Side-chain changes in a nanobody designed against a cupin type-2 domain-containing protein

The target, a eukaryotic cupin type-2 domain-containing protein or possibly one domain of it, had the sequence: MLRPFQSRPLATNGHKLREDGSRPRPVPTAALKVEKWDERRDGSLSKASVAEKLRKQGYTTNFYTFNPGTVFPDHSHQCHKKDSIVSGRMLFRMKGEEIVLQPGDMLEVPKGATHYAAVVGADPVVFVDASKK

The starting nanobody (VHH) had the sequence: EVQLQASGGGFVQPGGSLRLSCAASGATSSTGVMGWFRQAPGKEREFVSAILFMFDGIHYYADSVKGRFTISRDNSKNTVYLQMNSLRAEDTATYYCAWSNEVTGFFRFDYWGQGTQVTVSS

In silico complex, binder last:
Amino acid sequence: MLRPFQSRPLATNGHKLREDGSRPRPVPTAALKVEKWDERRDGSLSKASVAEKLRKQGYTTNFYTFNPGTVFPDHSHQCHKKDSIVSGRMLFRMKGEEIVLQPGDMLEVPKGATHYAAVVGADPVVFVDASKK
Amino acid sequence: EVQLQASGGGFVQPGGSLRLSCAASGATSSTGVMGWFRQAPGKEREFVSAILFMFDGIHYYADSVKGRFTISRDNSKNTVYLQMNSLRAEDTATYYCAWSNEVTGFFRFDYWGQGTQVTVSS
């Protein structure tokens, strides 16, 4: 595993393999549960419409904008999440699988599931962090 | 415009514990990140631990401290703690906290505290 922190001024660095609490075994791509946006059902894609859809599903939502070059090394959360993209593209790696989320995509991230995320391409990502107890 | 006050250093025997605090004030952000770094005389400054404030907290540790140090925060005060257990002579250093209002390029930090001395007698 790459180091959870990289800083060029501190690249003396060296950092051994970290241990996560579980390394998911490889599973078929269907193990990643990605919901797609359907404009007939969900309306025009926007921050407001994504947040409204998530609130109707029982989630509490927060908005973030991530600039190109943003990376979130492997981590997990203590609650169930639904990571949702309004614009831009974001790579997720979880359970041995990778996917690039597109505008309108929503990825369920189970409580405790280790995942990696990174902005892909030159456009910022408008992101909705949805949490459910 | 972010000001950092680090405290909690001291003199401790090997195997002992200390808790460092870093209070951040000024124009901080809910998307910020706080990092702990240390520097011993004659050595380069090295990463110790970081906490991202996003997503209800994401914690990172250098391999050399994992399992011994715990980073945490007080959400009501913009204060971050580093609980240091099982201290060793090689943990002796000046400990600095650092802040960034955004996550860019793996934690580039723009604001730095004055540091607090940790001395582990061997």
């Amino acid at each position: 595993m790459l180091r959870p922190f990289q800083s060029r001024p501190l690249a003396t660095n060296g950092h051994k393999l970290r241990e996560d609490g579980s390394r998911p075994r490889p599973v078929p791509t269907a193990a990643l549960k990605v919901e797609k946006w359907d404009e007939r059902r969900d309306g025009s894609l926007s921050k407001a419409s994504v947040a409204e859809k998530l609130r109707k599903q029982g989630y509490t939502t927060n908005f973030y904008t991530f600039n190109p070059g943003t990376v979130f090394p492997d981590h997990s959360h203590q609650c169930h999440k639904k990571d949702s993209i309004v614009s831009g593209r974001m790579l997720f790696r979880m359970k041995g699988e990778e996917i690039v989320l597109q505008p309108g995509d929503m990825l369920e991230v189970p409580k405790g599931a280790t995942h990696y995320a990174a902005v892909v391409g030159a456009d910022p990502v408008v992101f909705v962090d949805a949490s459910k107890k | 415009e972010v000001q950092l006050q680090a405290s909690g250093g001291g003199f401790v025997q090997p195997g002992g514990s200390l808790r460092l605090s870093c209070a951040a004030s000024g124009a901080t952000s809910s998307t910020g990140v706080m990092g702990w770094f240390r520097q011993a005389p004659g050595k380069e400054r090295e990463f110790v631990s970081a906490i991202l404030f996003m997503f209800d907290g994401i914690h990172y540790y250098a391999d050399s401290v994992k399992g011994r140090f715990t980073i945490s925060r007080d959400n009501s005060k913009n204060t971050v703690y580093l609980q240091m257990n099982s201290l060793r002579a090689e943990d002796t250093a000046t400990y600095y906290c650092a802040w960034s209002n955004e996550v860019t390029g793996f934690f580039r930090f723009d604001y730095w505290g004055q540091g607090t001395q940790v001395t582990v007698s061997s």

The site comprised target strands bearing Tyr64, Phe66, Phe127 and Asp129, and loop residues between Asn67 and His77. The starting nanobody met it through Thr31 in CDR1, Leu52, Met54, Phe55 and Ile58 in CDR2, framework Tyr60, and Phe106 in CDR3, while its Phe47 and Phe107 lay against target Phe5. Numbering ran sequentially along each chain, without an antibody scheme. All structures and changes in binding were computed, not measured. Each variant was made from and compared with the best design so far, the incumbent.

Glutamine in place of Leu52, in CDR2, gave a poorer predicted binder than the starting design. The leucine had rested against target Phe72, whereas the variant could not be placed on the target with confidence. A polar amide was probably a poor substitute for hydrocarbon beside this ring.

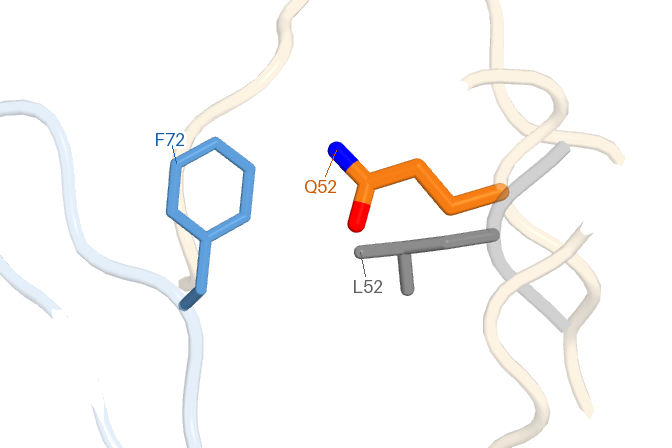
Glutamine in place of Leu52 near target Phe72, with the old side chain in gray, the new one in orange and target residues in blue. Each close-up shows one of several predicted models, with close polar atoms joined by dashes; some don't hold up in repeat predictions, and the text doesn't count them.

Aspartate in place of Phe106, in CDR3, produced a far better predicted binder, which became the incumbent. The phenylalanine had lain against target Val71 and Pro73, while the aspartate held no lasting contact. The nanobody repositioned, its Glu102 gaining a hydrogen bond to target Asn67 and its Val103 meeting target Phe72. The benefit therefore seemed indirect: removing the ring may have let neighboring CDR3 residues settle against the target loop.

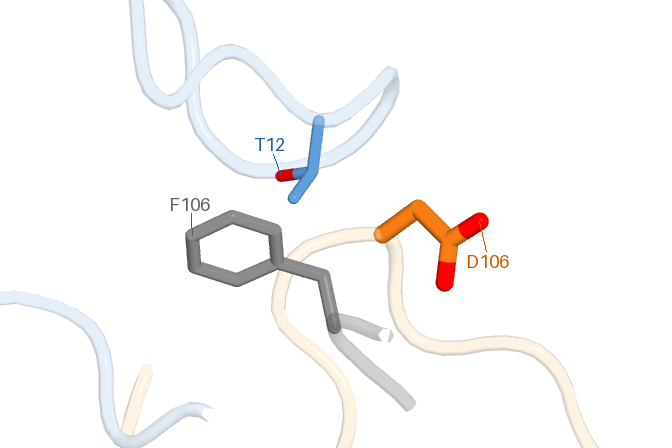
Aspartate in place of Phe106 with target Thr12, the old binder laid onto the new pose.

With leucine in place of Phe107, also in CDR3, the design was a far poorer predicted binder. In the incumbent this ring lay against target Pro73; the leucine met target Leu17 instead, in an altered pose. Aromatic faces stack well on proline, which may explain why hydrophobicity alone did not suffice.

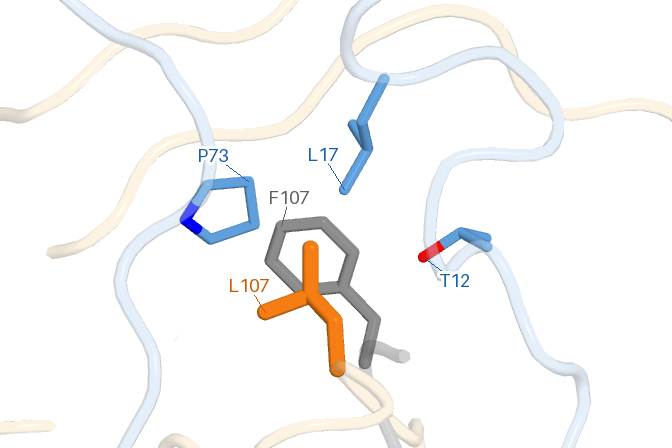
Leucine in place of Phe107, shown with target Thr12, Leu17 and Pro73.

Aspartate in place of Gly105, in CDR3, yielded a poorer predicted binder. The glycine had only grazed target Val71 and Pro73. The aspartate pressed against Val71, the nanobody moved, and its Tyr60 lost contact with target His75. Adding a side chain here may have crowded the interface or restricted the bend of the loop.

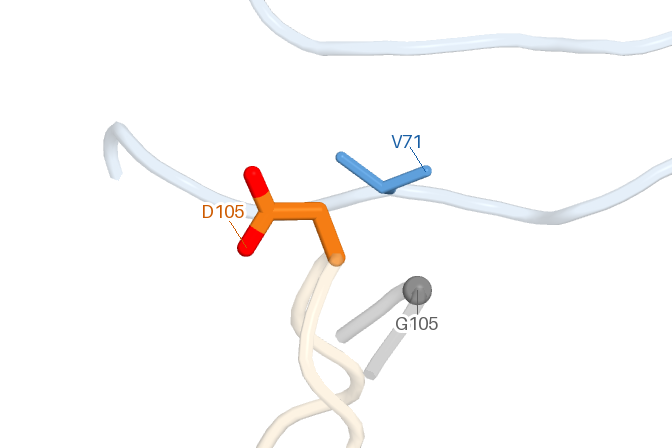
Aspartate in place of Gly105 with target Val71, the old binder laid onto the new pose.

Phenylalanine in place of Thr31, in CDR1, made the nanobody a poorer predicted binder. The threonine had skimmed target Tyr64, Thr65 and Phe66. The new ring made firmer contact with Tyr64, but the pose changed and the hydrogen bond from nanobody Glu102 to target Asn67 disappeared. The local gain apparently did not repay the disturbance elsewhere.

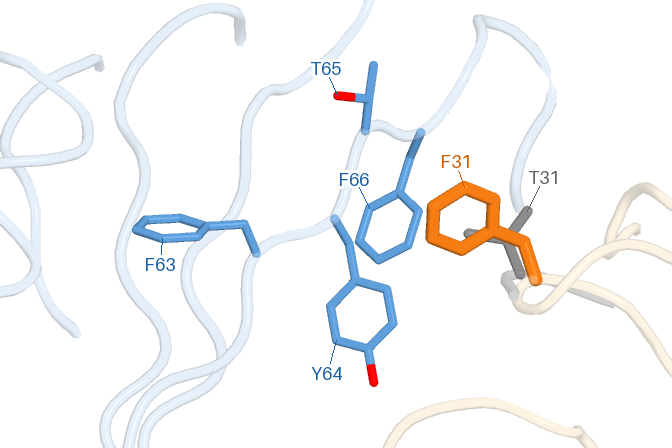
Phenylalanine in place of Thr31, shown with target Phe63, Tyr64, Thr65 and Phe66.

The variant with alanine in place of Val103, in CDR3, was a poorer predicted binder. The valine had touched target Phe72 and formed a backbone-to-backbone hydrogen bond with target Val71. Alanine maintained neither, and in the displaced pose nanobody Glu102 lost its bond to target Asn67. The branched side chain probably helped hold this stretch of backbone where it could pair with the target.

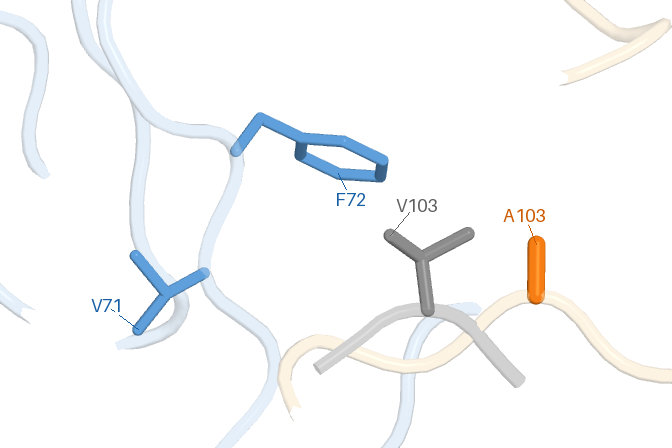
Alanine in place of Val103, shown with target Val71 and Phe72.

Valine in place of Thr104, in CDR3, resulted in a far poorer predicted binder. The threonine had been in marginal contact with target Gly69 and Val71; the valine brushed only Val71, and the nanobody shifted. Such slight contacts did not explain so large a loss. Since the two side chains are similar in shape, the hydroxyl may have supported the loop's conformation.

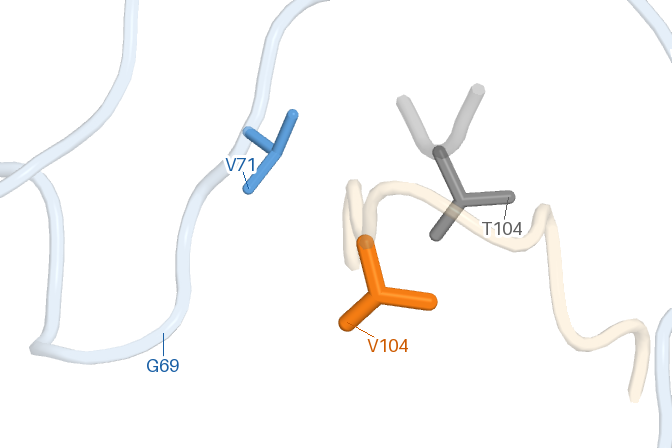
Valine in place of Thr104, shown with target Gly69 and Val71.

Asparagine in place of Thr31 led to a poorer predicted binder. The light contact with target Tyr64, Thr65 and Phe66 gave way to none that persisted. In the new pose, nanobody Phe47 reached target Leu2 and nanobody Asp106 reached target Pro4, without making up the difference. Compact threonine seemed to fit this edge better than either an amide or a ring.

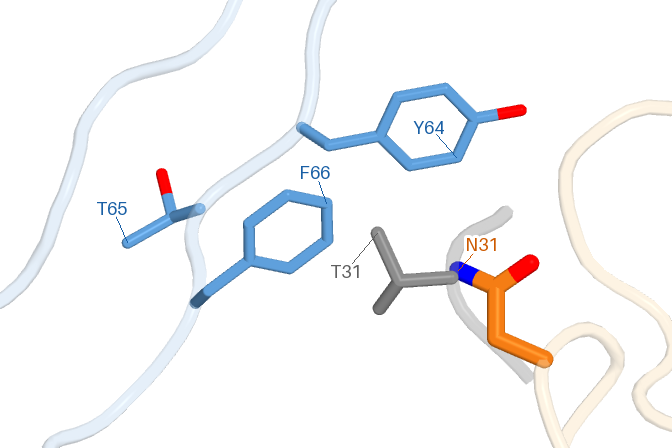
Asparagine in place of Thr31, shown with target Tyr64, Thr65 and Phe66.

With asparagine in place of Phe107, the nanobody was a poorer predicted binder. Position 107 left target Pro73 for Pro4 and Phe5, and the rearranged complex also brought nanobody Val33, Phe47 and Ala50 against target Phe5. These contacts near the target's N terminus apparently could not replace the ring on Pro73, which the leucine variant had also given up.

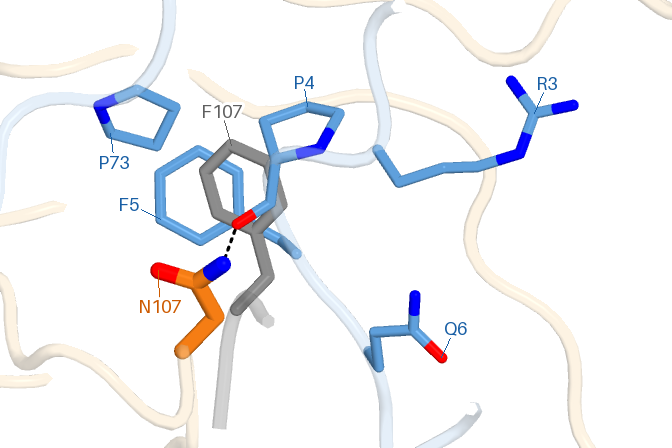
Asparagine in place of Phe107 with target Arg3, Pro4, Phe5, Gln6 and Pro73, the old binder laid onto the new pose.

Glutamate in place of Leu52 gave a far poorer predicted binder. As with glutamine, no reliable pose emerged to succeed the leucine's contact with target Phe72. Burying a carboxylate beside an aromatic ring would cost its hydration with little in return, a plausible reason for the large loss.

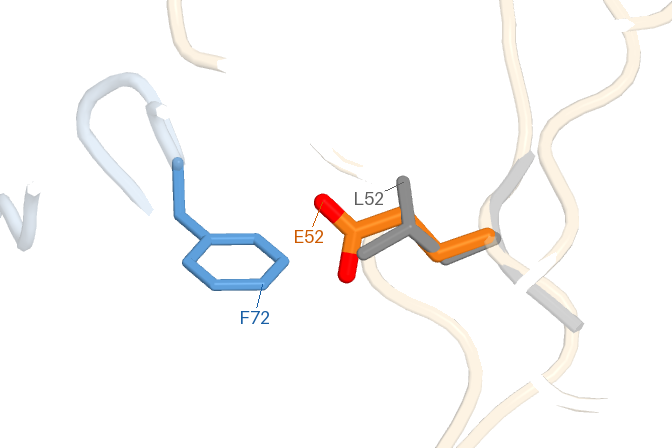
Glutamate in place of Leu52 with target Phe72, the variant laid onto the earlier design's pose.

Tyrosine in place of Phe55, in CDR2, made for a poorer predicted binder. The phenylalanine had nestled among target Tyr64, Phe66, Phe72, Phe127 and Asp129, with its backbone hydrogen-bonded to Tyr64. In a changed pose, tyrosine kept that bond and reached target His77, but let go of Phe66 and Phe72. The added hydroxyl probably kept the ring from seating fully in this largely aromatic patch.

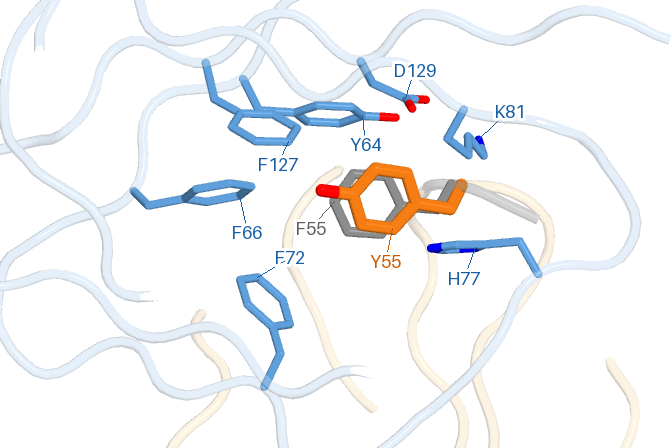
Tyrosine in place of Phe55, shown with target Tyr64, Phe66, Phe72, His77, Lys81, Phe127 and Asp129.

Threonine in place of Gly105 left the design a far poorer predicted binder. Where glycine had brushed target Val71 and Pro73, threonine sat against target Gly69. The nanobody moved, bringing its Phe55 against target His77. A branched side chain may have been hard to accommodate in a loop shaped around glycine.

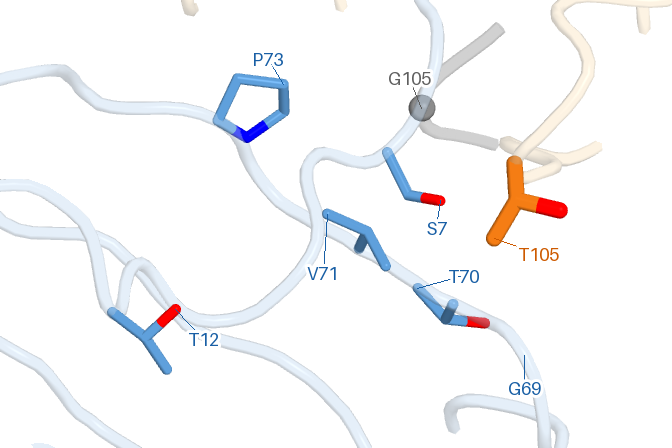
Threonine in place of Gly105, shown with target Ser7, Thr12, Gly69, Thr70, Val71 and Pro73.

Glutamate in place of Asp106 produced a poorer predicted binder. The aspartate had no consistent partner on the target, and the longer glutamate merely grazed target Phe5 as the pose changed. The contacts offered no clear explanation, but negative charge alone was evidently not enough to match aspartate.

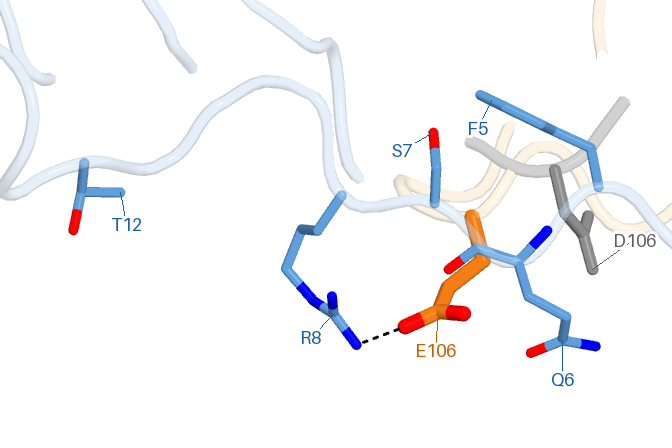
Glutamate in place of Asp106, shown with target Phe5, Gln6, Ser7, Arg8 and Thr12.

The variant with leucine in place of Gly105 was a far poorer predicted binder. Leucine turned the glycine's faint contact with target Val71 into a closer one, but no longer touched target Pro73, and the nanobody was displaced. Charged, polar and hydrophobic replacements had now all fared worse, suggesting a need for glycine's small size or backbone freedom.

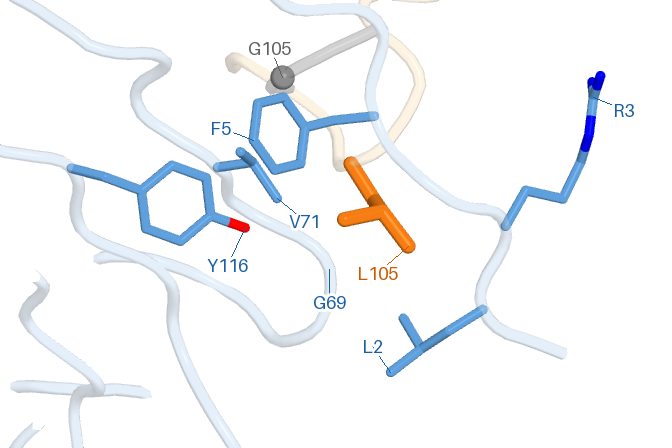
Leucine in place of Gly105 with target Leu2, Arg3, Phe5, Gly69, Val71 and Tyr116, the old binder laid onto the new pose.

Threonine in place of Ile58, in CDR2, yielded a better predicted binder and became the incumbent, retaining Asp106. The isoleucine had spanned target His75 and His77, whereas threonine touched only His75. As the pose adjusted, nanobody Phe55 gained contact with His77 and lost its backbone hydrogen bond to target Tyr64. The smaller, more polar residue may have suited the histidines while leaving room for Phe55.

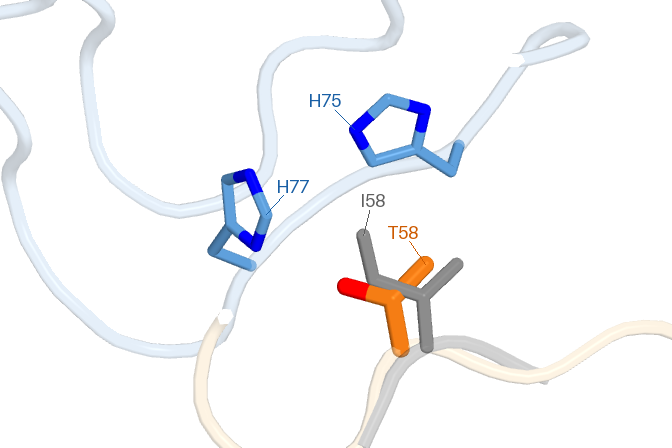
Threonine in place of Ile58, shown with target His75 and His77.

Isoleucine in place of Leu52 gave a far poorer predicted binder than this new incumbent. Both residues contacted target Phe72, but in the variant nanobody Thr31 lost contact with target Phe66. That change hardly explained the size of the loss. Together with the polar replacements, the result suggested that this position needed leucine's shape as well as its hydrophobicity.

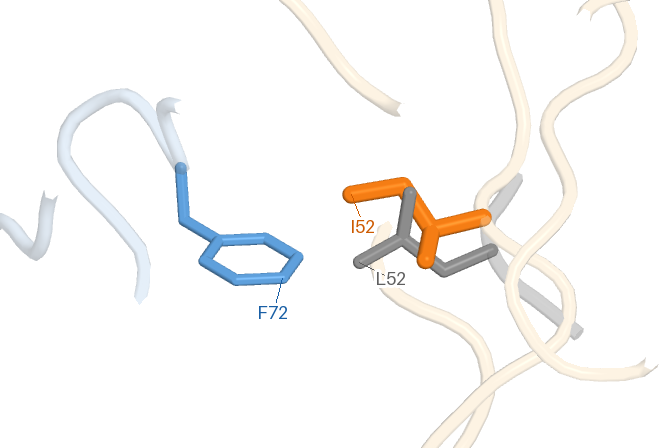
Isoleucine in place of Leu52, shown with target Phe72.

The best design combined two mutations, aspartate in place of Phe106 and threonine in place of Ile58. It was a far better predicted binder than the starting nanobody, with an interface modelled at moderate confidence.

Its sequence was: EVQLQASGGGFVQPGGSLRLSCAASGATSSTGVMGWFRQAPGKEREFVSAILFMFDGTHYYADSVKGRFTISRDNSKNTVYLQMNSLRAEDTATYYCAWSNEVTGDFRFDYWGQGTQVTVSS

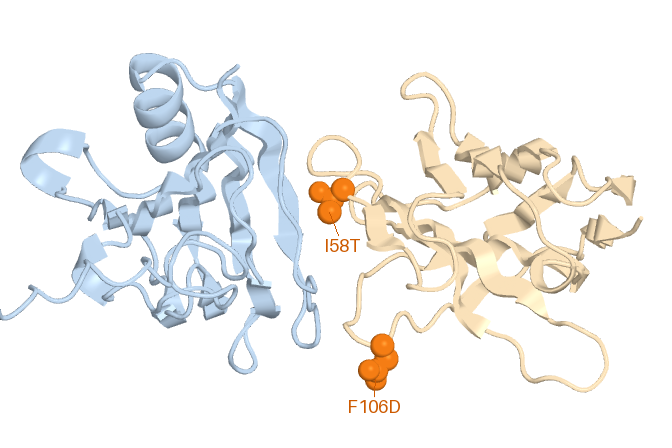
The whole final complex, with the target in pale blue, the binder in pale orange and the side chains that differ from the start as orange spheres.

Overall, the predictions favored a binder that covered the target's Tyr64, Phe66, Phe72 and Phe127 with closely fitting nonpolar side chains. CDR2 supplied Leu52 and Phe55, along with Met54, which was never varied. Small threonines were preferred at the edges, at nanobody position 31 beside target Tyr64 and at position 58 beside target His75. Along the target loop, the favored arrangement had nanobody Glu102 hydrogen-bonded to Asn67, Val103 paired with the backbone of Val71, Phe107 against Pro73, and Tyr60 bonded to that proline's backbone; Glu102 and Tyr60 were also untested. Nanobody Thr104, Gly105 and Asp106 were preferred despite little direct contact.

The predictions disfavored polar or beta-branched residues at nanobody position 52, an added hydroxyl at 55, a ring or amide at 31, a shorter side chain at 103, and loss of the hydroxyl at 104 or the ring at 107. They also disfavored every side chain tried at 105, and phenylalanine or glutamate at 106. New contacts with the target's N-terminal segment accompanied no predicted improvement.